Designing an antibody Fv against a DUF3368 protein

The target is a DUF3368 domain-containing protein from unclassified Candidatus Omnitrophota. Its binding site spans helices and neighbouring loops, mixing charged side chains with hydrophobic patches.

Target sequence: MTSASTIFNGKLVTVDAMIIIKFHALLALDKFIDWAKREIVVEKRIKSEAKYSKAGQIDLASYIENNLIIEEEIEGKEQENLFYHYLTNKSLGVIIYEGEAACLALAISKGYGLACDEKVVRDEFKRKCPGQICTNSWGIVSKARKIGLIGTKAAEGLLEGLHQV

Starting Fv: VH: QVQLVESGPALVKPTQTLTLTCSFSGFSLSTPGVAVSWIRQPPGKALEWLALIWSNDFKRYSSSLKTRLTISKDTSKSQVVLTMTNMDPVDTATYYCARFRYLVRTLTKGIDLWGRGTLVTVSS VL: QPVLTQPPSASGTPGQRVTISCSGSSSLIELLEISWYQQVPGTAPKLLIYGDNKRPSGVPDRFSGSKSATSASLAISGLQSEDEADYYCAAYGSSNGPTTVFGGGTKLTVL

The two are predicted to dock like this:
Amino acid sequence: MTSASTIFNGKLVTVDAMIIIKFHALLALDKFIDWAKREIVVEKRIKSEAKYSKAGQIDLASYIENNLIIEEEIEGKEQENLFYHYLTNKSLGVIIYEGEAACLALAISKGYGLACDEKVVRDEFKRKCPGQICTNSWGIVSKARKIGLIGTKAAEGLLEGLHQV
Amino acid sequence: QVQLVESGPALVKPTQTLTLTCSFSGFSLSTPGVAVSWIRQPPGKALEWLALIWSNDFKRYSSSLKTRLTISKDTSKSQVVLTMTNMDPVDTATYYCARFRYLVRTLTKGIDLWGRGTLVTVSS
Amino acid sequence: QPVLTQPPSASGTPGQRVTISCSGSSSLIELLEISWYQQVPGTAPKLLIYGDNKRPSGVPDRFSGSKSATSASLAISGLQSEDEADYYCAAYGSSNGPTTVFGGGTKLTVL
């Protein structure tokens, strides 16, 4: 198999609940998982945060049990301190959600990339971890088109759908 | 042996409520990734999907018929029940229950086992 | 929700290759998962192809499926008289909670 055919180029990326919800709503979550080829990491809170979209129920546990998505949890003092720092600290200018704080804490401490639709979270990650993958749902679709995982017309449809969610 | 069997056949008058029971054997509706679906086929016409119910009780209905349809299951009896209200002669069809499988490992789906079908006639 | 369009009929002679198309009203068929069903008159449908191009156990390899950005196809090579049946494509969204949409069906006649 070619090494250039995965969305995150062999790197592990923490993925926030909203990205999962949006791809599920667009009936494209399985496509995203297939593009990523086991590159997706979710923190355990993401299962409860990403339970529903307008397209129905999301069953992340099934993907985890089948080794299609990697589940990790906040463990140890370093990760706990980072998690609570972002969850309770107003230095970002807004209050962010538990899932976003967990994604940041894992990505920073483990050296993973980050996929999150909240700009404040991405900006903080870029400041802390320059050079790591830092993207959002729009960037994922754009890259899938660029590297040929989907055609232009399908990508345009997904981007239009993302604009309306 | 793995099979599904629909109740019936049925003769129903217009405006009445149709109740169909699917009795299945050789598999469990408690297994993740398994659902039972209902599909109908008017004589000489195409297949039309109606509803499904997953092992975790998640349900989906045809958007055009959802106000008339209710699906439920009894896992201990290996049964799924479809109720369709306000029947009309255009609802005359063969009704199938079928096993829907989501093969999460391969990210693929299919209706891999069909009942024999039951004729429902709505006459007036 | 997409509408799947199939030709109403197709025909071939024994030994020939026949293709049956399935096109979507939406340009997004590429994002859908396509399956194919065979229905011999008077019987229940039977799964022929799932996951766009995969055969379940017991389906001969002369049945094959393919999908492009705008359409899907079922090909039957080495056509046999028992292949005379109605053929339906069906679509599912690429997620774990989709509804099912069936095409209008194609009546295949073996001459």

All structures and binding effects described here are computed by a predictive model, not measured in a laboratory. Binder residues carry H: for heavy or L: for light and are numbered sequentially along each chain, while target residues have no prefix. Each mutant is built from and compared with the reference, the best design so far.

At the start, H:Y102 hydrogen-bonds to D30 and Y63, H:V104 rests against S62, Y63 and N66, and L:E33 has no stable target contact. Do H:Y102H, H:V104I and L:E33D make the binder stick better? No, predicted binding is far worse. The model cannot place this mutant reliably, so there are no new contacts to explain the loss.

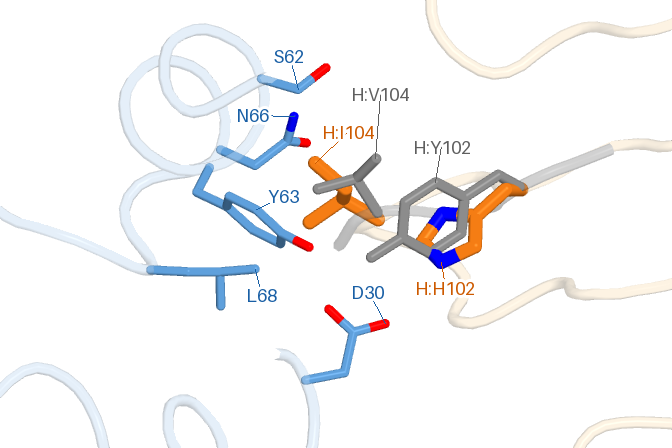
H:V104I and H:Y102H overlaid on the reference pose near D30, Y63 and N66, with old side chains gray, new ones orange and target residues blue. Throughout, dashed lines are the polar contacts of just the one model drawn; the text goes by what most predictions agree on, which may be fewer bonds.

H:P32, H:V36 and H:T106 all lack a lasting contact with the target. Do H:P32S, H:V36I and H:T106P weaken or strengthen the grip? They greatly weaken the predicted grip, and no dependable pose emerges. The effect may be indirect, since proline restricts the backbone and could reshape CDR-H3.

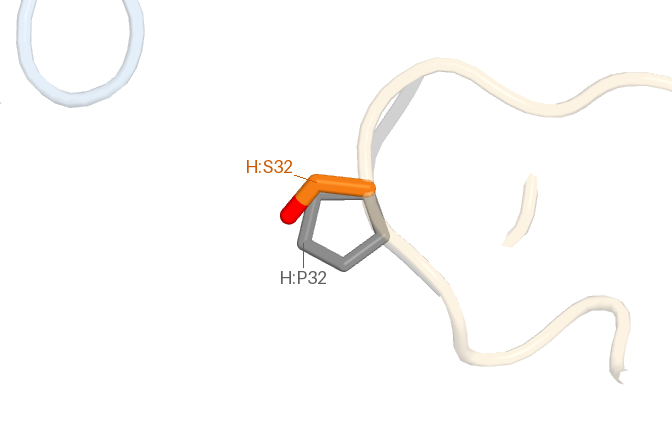
H:P32S overlaid on the reference pose, with no target residue close enough to draw.

Would you expect H:P32S and H:Y102H together to help engagement, replacing a proline without steady contacts and the tyrosine bonded to D30 and Y63? Yes, they are predicted to help greatly, and this mutant becomes the reference. H:S32 hydrogen-bonds to D59, while H:H102 keeps the bond to D30. Nearby, H:N56 gains packing and a hydrogen bond with Q57, H:F58 trades Q57 for A55, and H:R60 loses its bond to the A55 backbone.

The serine hydroxyl may supply a useful polar anchor, although neither replacement is tested alone. Both appeared in the earlier losing mutants, which suggests that their companions caused those losses.

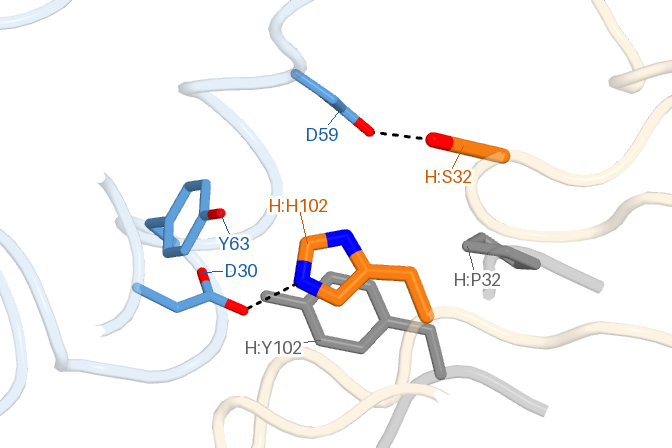
H:Y102H and H:P32S with D30, D59 and Y63.

H:R105 grazes N66 and L68, while L:L31 lies against A154 and L158. Do H:R105M and L:L31T improve binding? No, computed binding falls sharply, with no reliable placement. A short, polar threonine may cover the hydrophobic patch poorly, though losing the arginine could also matter.

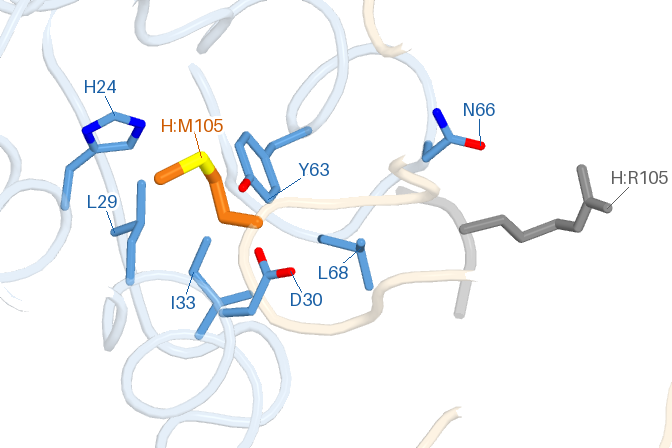
H:R105M overlaid on the reference pose near Y63, N66 and L68.

H:L107 nestles among D30, I33, D34, Y63 and L68. H:V104 meets S62, Y63 and N66, and L:L31 covers A154 and L158. Do H:V104G, H:L107M and L:L31V loosen or tighten the hold? They loosen the modelled hold severely, leaving the pose uncertain. Glycine and valine remove bulk and methionine adds flexibility, so poorer packing is a plausible cause.

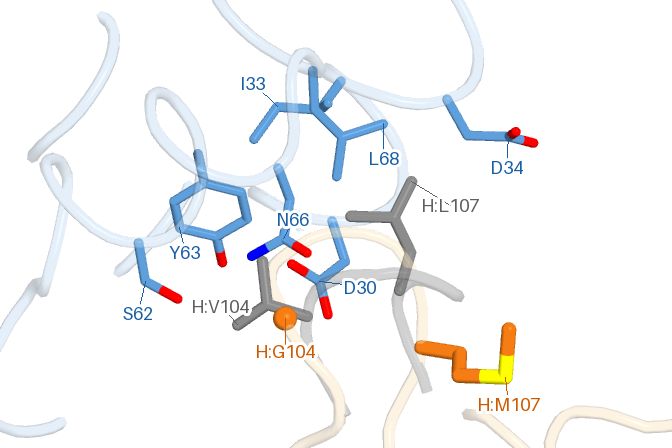
H:L107M and H:V104G overlaid on the reference pose near I33, Y63, N66 and L68.

Should H:R105T, H:T108V and L:L31R help the binder engage? The old arginine skims N66 and L68, the threonine brushes D30, and the leucine sits on A154 and L158. The prediction is that they hinder it greatly, with no trustworthy pose. One possible reason is that L:R31 brings positive charge to a hydrophobic patch beside K31.

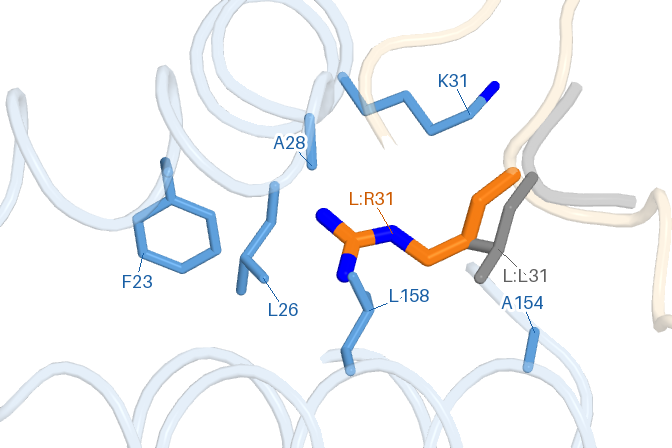
L:L31R overlaid on the reference pose near K31, A154 and L158.

Does the binder stick better with H:L107R and L:G97K, replacing the leucine among D30, I33, D34, Y63 and L68 and a glycine that just reaches L27? No, predicted binding is worse. H:R107 forms a salt bridge with D34 but gives up Y63, L:K97 still only grazes L27, and L:E30 loses its packing against I150. The added charge pair may not repay the lost packing.

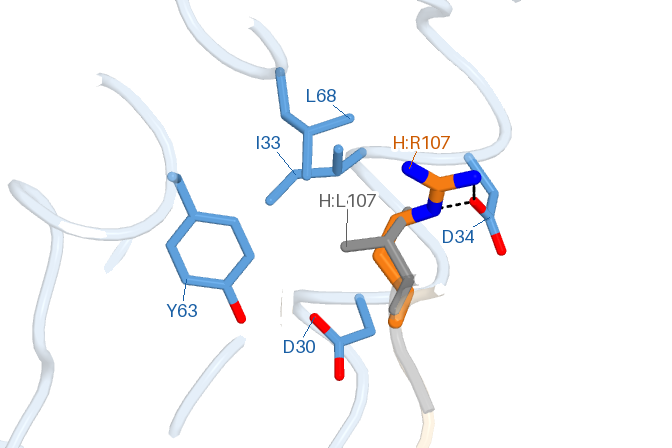
H:L107R among D30, I33, D34, Y63 and L68.

H:W54 has no persistent target contact, H:N56 hydrogen-bonds to and leans on Q57, and L:S94 only brushes L27 in this reference. Do H:W54H, H:N56Y and L:S94Y weaken or strengthen the grip? They strengthen the computed grip, and all three pass into the new reference. H:H54 still has no steady contact, H:Y56 lies against Q57 without the hydrogen bond, and L:Y94 reaches L26 and G161. Glycine leaves room for a ring to approach a helix closely, which may explain the gain, but the credit cannot be divided.

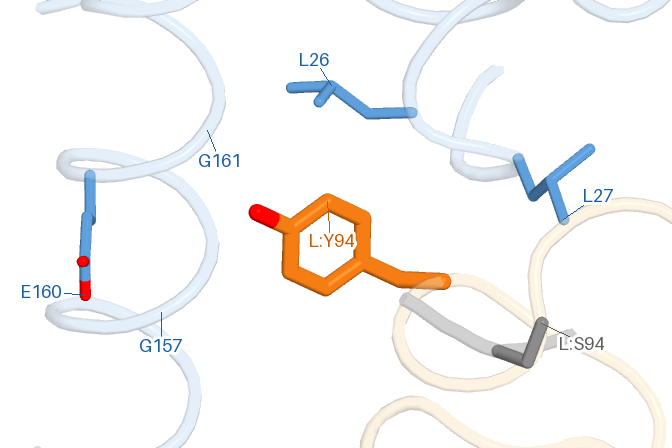
L:S94Y near L26, L27 and G161, with the previous binder overlaid on the new pose.

L:L31 now touches K31 as well as A154 and L158, and H:L107 keeps its place by I33, Y63 and L68. Would you expect H:L107Y and L:L31Q to aid engagement? No, modelled engagement is far poorer, and the complex has no clear arrangement. Tyrosine may be too bulky for one site, or glutamine too polar for the other.

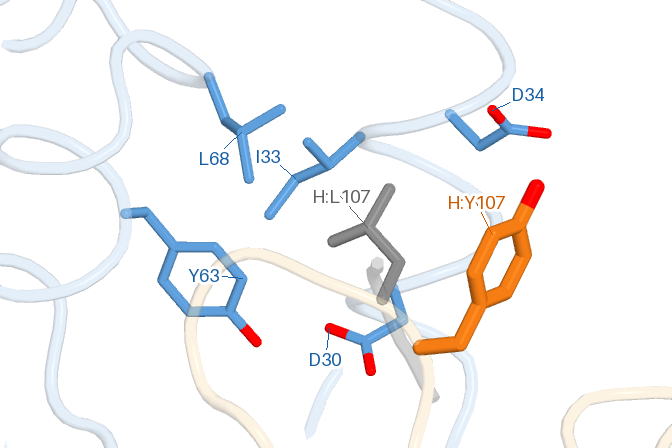
H:L107Y overlaid on the reference pose near I33, D34, Y63 and L68.

H:F58 lies over A55 and G56, and H:V104 against S62, Y63 and N66. Do H:F58V and H:V104H make for better binding? No, predicted binding drops steeply, without a credible pose. Valine may fall short of the loop that the ring covered, and histidine may fit poorly beside Y63.

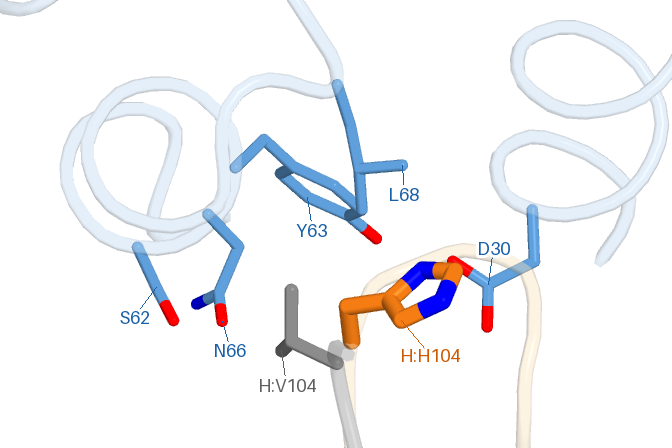
H:V104H overlaid on the reference pose near S62, Y63 and N66.

H:H102 hydrogen-bonds to D30, and L:Y94 rests on L26 and G161. Is the grip weaker or stronger with H:H102T and L:Y94F? It is predicted to be far weaker, and the placement is unreliable. Phenylalanine keeps the ring, so suspicion falls on the shorter threonine missing D30, although the tyrosine hydroxyl may matter too.

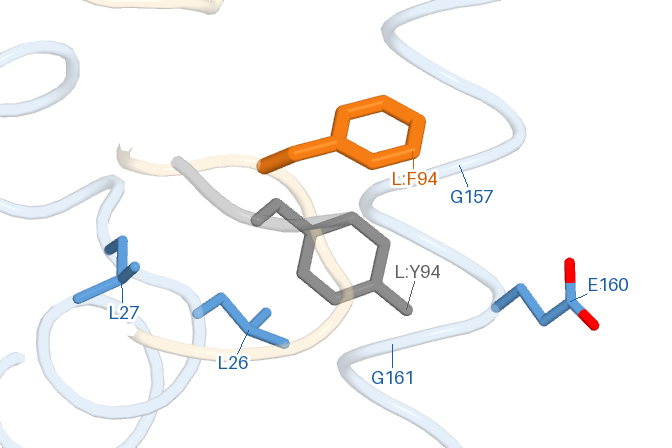
L:Y94F with L26, L27 and G161.

L:L28 lightly touches K153, A154 and G157, as L:G93 does L27. Would L:L28Y and L:G93L help the binder engage? No, they are expected to hinder it badly. Yet L:Y28 settles against those same residues, L:L93 still skims L27, and L:Y94 gains packing with L27, while L:L31 loses K31. These contacts do not explain so large a decline.

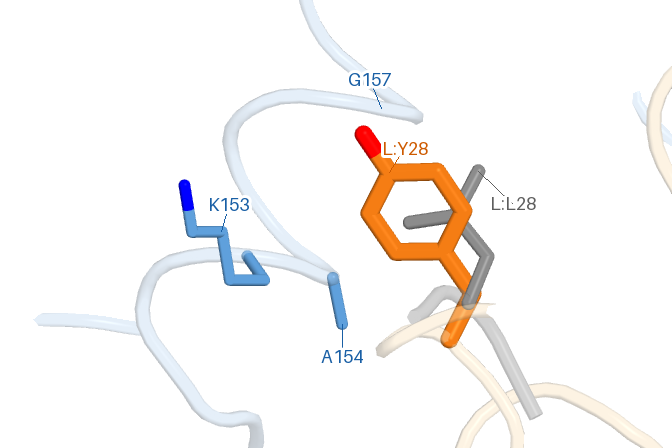
L:L28Y with K153, A154 and G157.

H:S32 bonds to D59, and L:L31 fits against K31, A154 and L158. Do H:S32T and L:L31F make the binder stick better? No, computed binding is much worse, and no convincing pose appears. Both replacements keep the general chemistry but add bulk, suggesting that shape matters at one site or both.

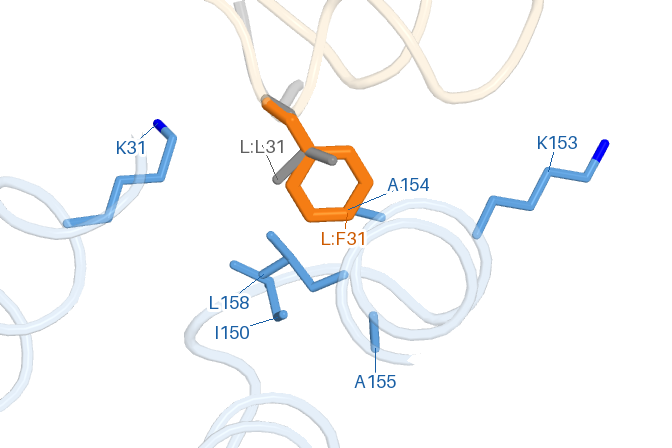
L:L31F overlaid on the reference pose near K31, A154 and L158.

Do H:S32Y, H:Y56L and H:F58L loosen or tighten the hold, given that the old residues meet D59, Q57 and the A55–G56 stretch, respectively? They loosen the predicted hold greatly, leaving the pose in doubt. Tyrosine may not reproduce the short serine's hydrogen bond, and leucines may suit this loop less well than flat rings.

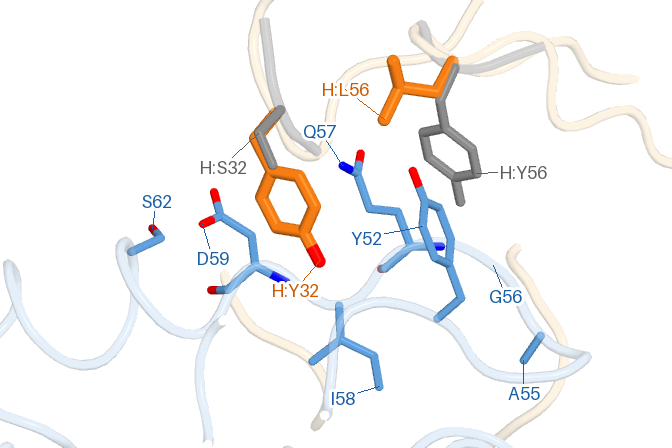
H:S32Y and H:Y56L overlaid on the reference pose near G56, Q57 and D59.

L:S27 rests on K153, L:L28 brushes K153, A154 and G157, and L:Y92 leans on L27. Should L:S27W, L:L28I and L:Y92F help engagement? No, modelled engagement is far worse, with no secure placement. Crowding by the large tryptophan is one possibility, but the subtler replacements cannot be cleared.

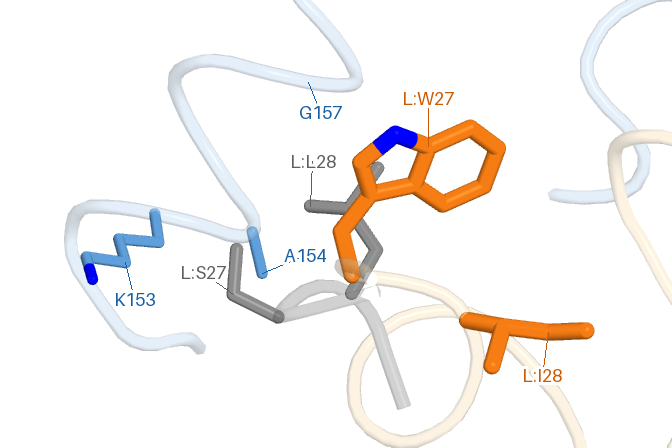
L:S27W and L:L28I overlaid on the reference pose near K153, A154 and G157.

H:L107 sits among D30, I33, D34, Y63 and L68, while H:T108 grazes D30 and L:G93 grazes L27. Does binding improve with H:L107Y, H:T108L and L:G93D? No, it is predicted to be far worse, and the pose is unresolved. H:L107Y again accompanies a large loss, consistent with limited room there, though it is never tested alone.

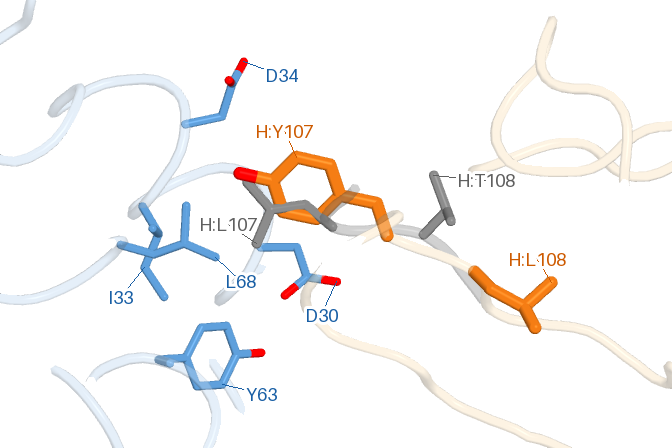
H:L107Y and H:T108L with D30, I33, D34, Y63 and L68.

Do H:F58V and L:L28V weaken or strengthen the grip, shortening the residue over A55 and G56 and the one skimming K153, A154 and G157? They weaken the computed grip sharply, with no dependable pose. Every mutant that removes the H:F58 ring fares badly, hinting that its loop contact matters, although each carries other replacements.

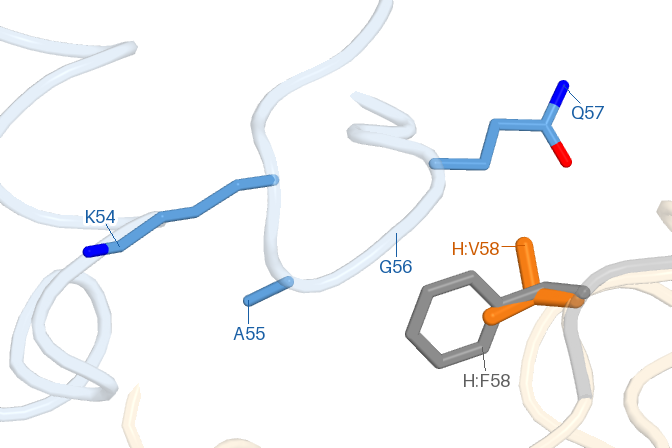
H:F58V overlaid on the reference pose near K54, A55, G56 and Q57.

The best design overall carries H:P32S, H:W54H, H:N56Y, H:Y102H and L:S94Y. Its interface is modelled with confidence, and its predicted binding is far better than that of the starting Fv.

Final Fv: VH: QVQLVESGPALVKPTQTLTLTCSFSGFSLSTSGVAVSWIRQPPGKALEWLALIHSYDFKRYSSSLKTRLTISKDTSKSQVVLTMTNMDPVDTATYYCARFRHLVRTLTKGIDLWGRGTLVTVSS VL: QPVLTQPPSASGTPGQRVTISCSGSSSLIELLEISWYQQVPGTAPKLLIYGDNKRPSGVPDRFSGSKSATSASLAISGLQSEDEADYYCAAYGYSNGPTTVFGGGTKLTVL

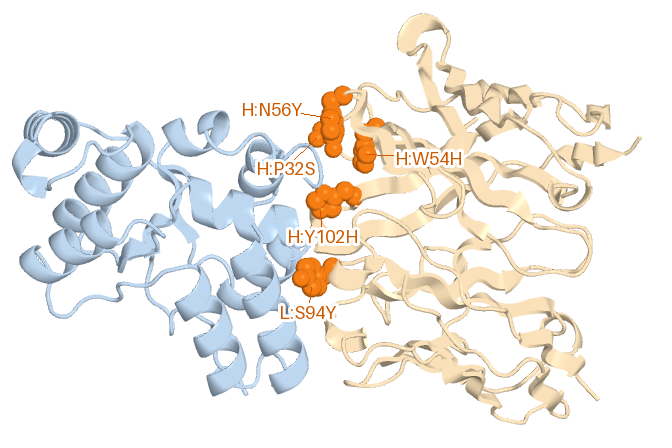
The whole final complex, with the target pale blue, the binder pale orange and side chains that differ from the start as orange spheres.

On the heavy chain, the predictions favor polar partners for the target's aspartates: a small hydroxyl at H:S32 for D59, and a hydrogen bond from H:H102 plus a salt bridge from H:K109 for D30. They favor compact, branched hydrophobic side chains at H:V104 and H:L107 around Y63, and aromatic rings at H:Y56 and H:F58 along A55 to Q57, with H:R60 bonding to the K54 backbone.

On the light chain, they favor leucine at L:L31 against K31, A154 and L158, and tyrosines at L:Y92 and L:Y94 over L27, L26 and G161. L:S27 meets K153, while L:E30 contacts I150, A154 and the G151 backbone.

They discourage changing the size or polarity of H:V104, H:L107 or L:L31, removing the H:F58 ring, and assuming that an extra salt bridge or more packing must help. Because every mutant combines replacements, these preferences are better supported as a set than at any single position.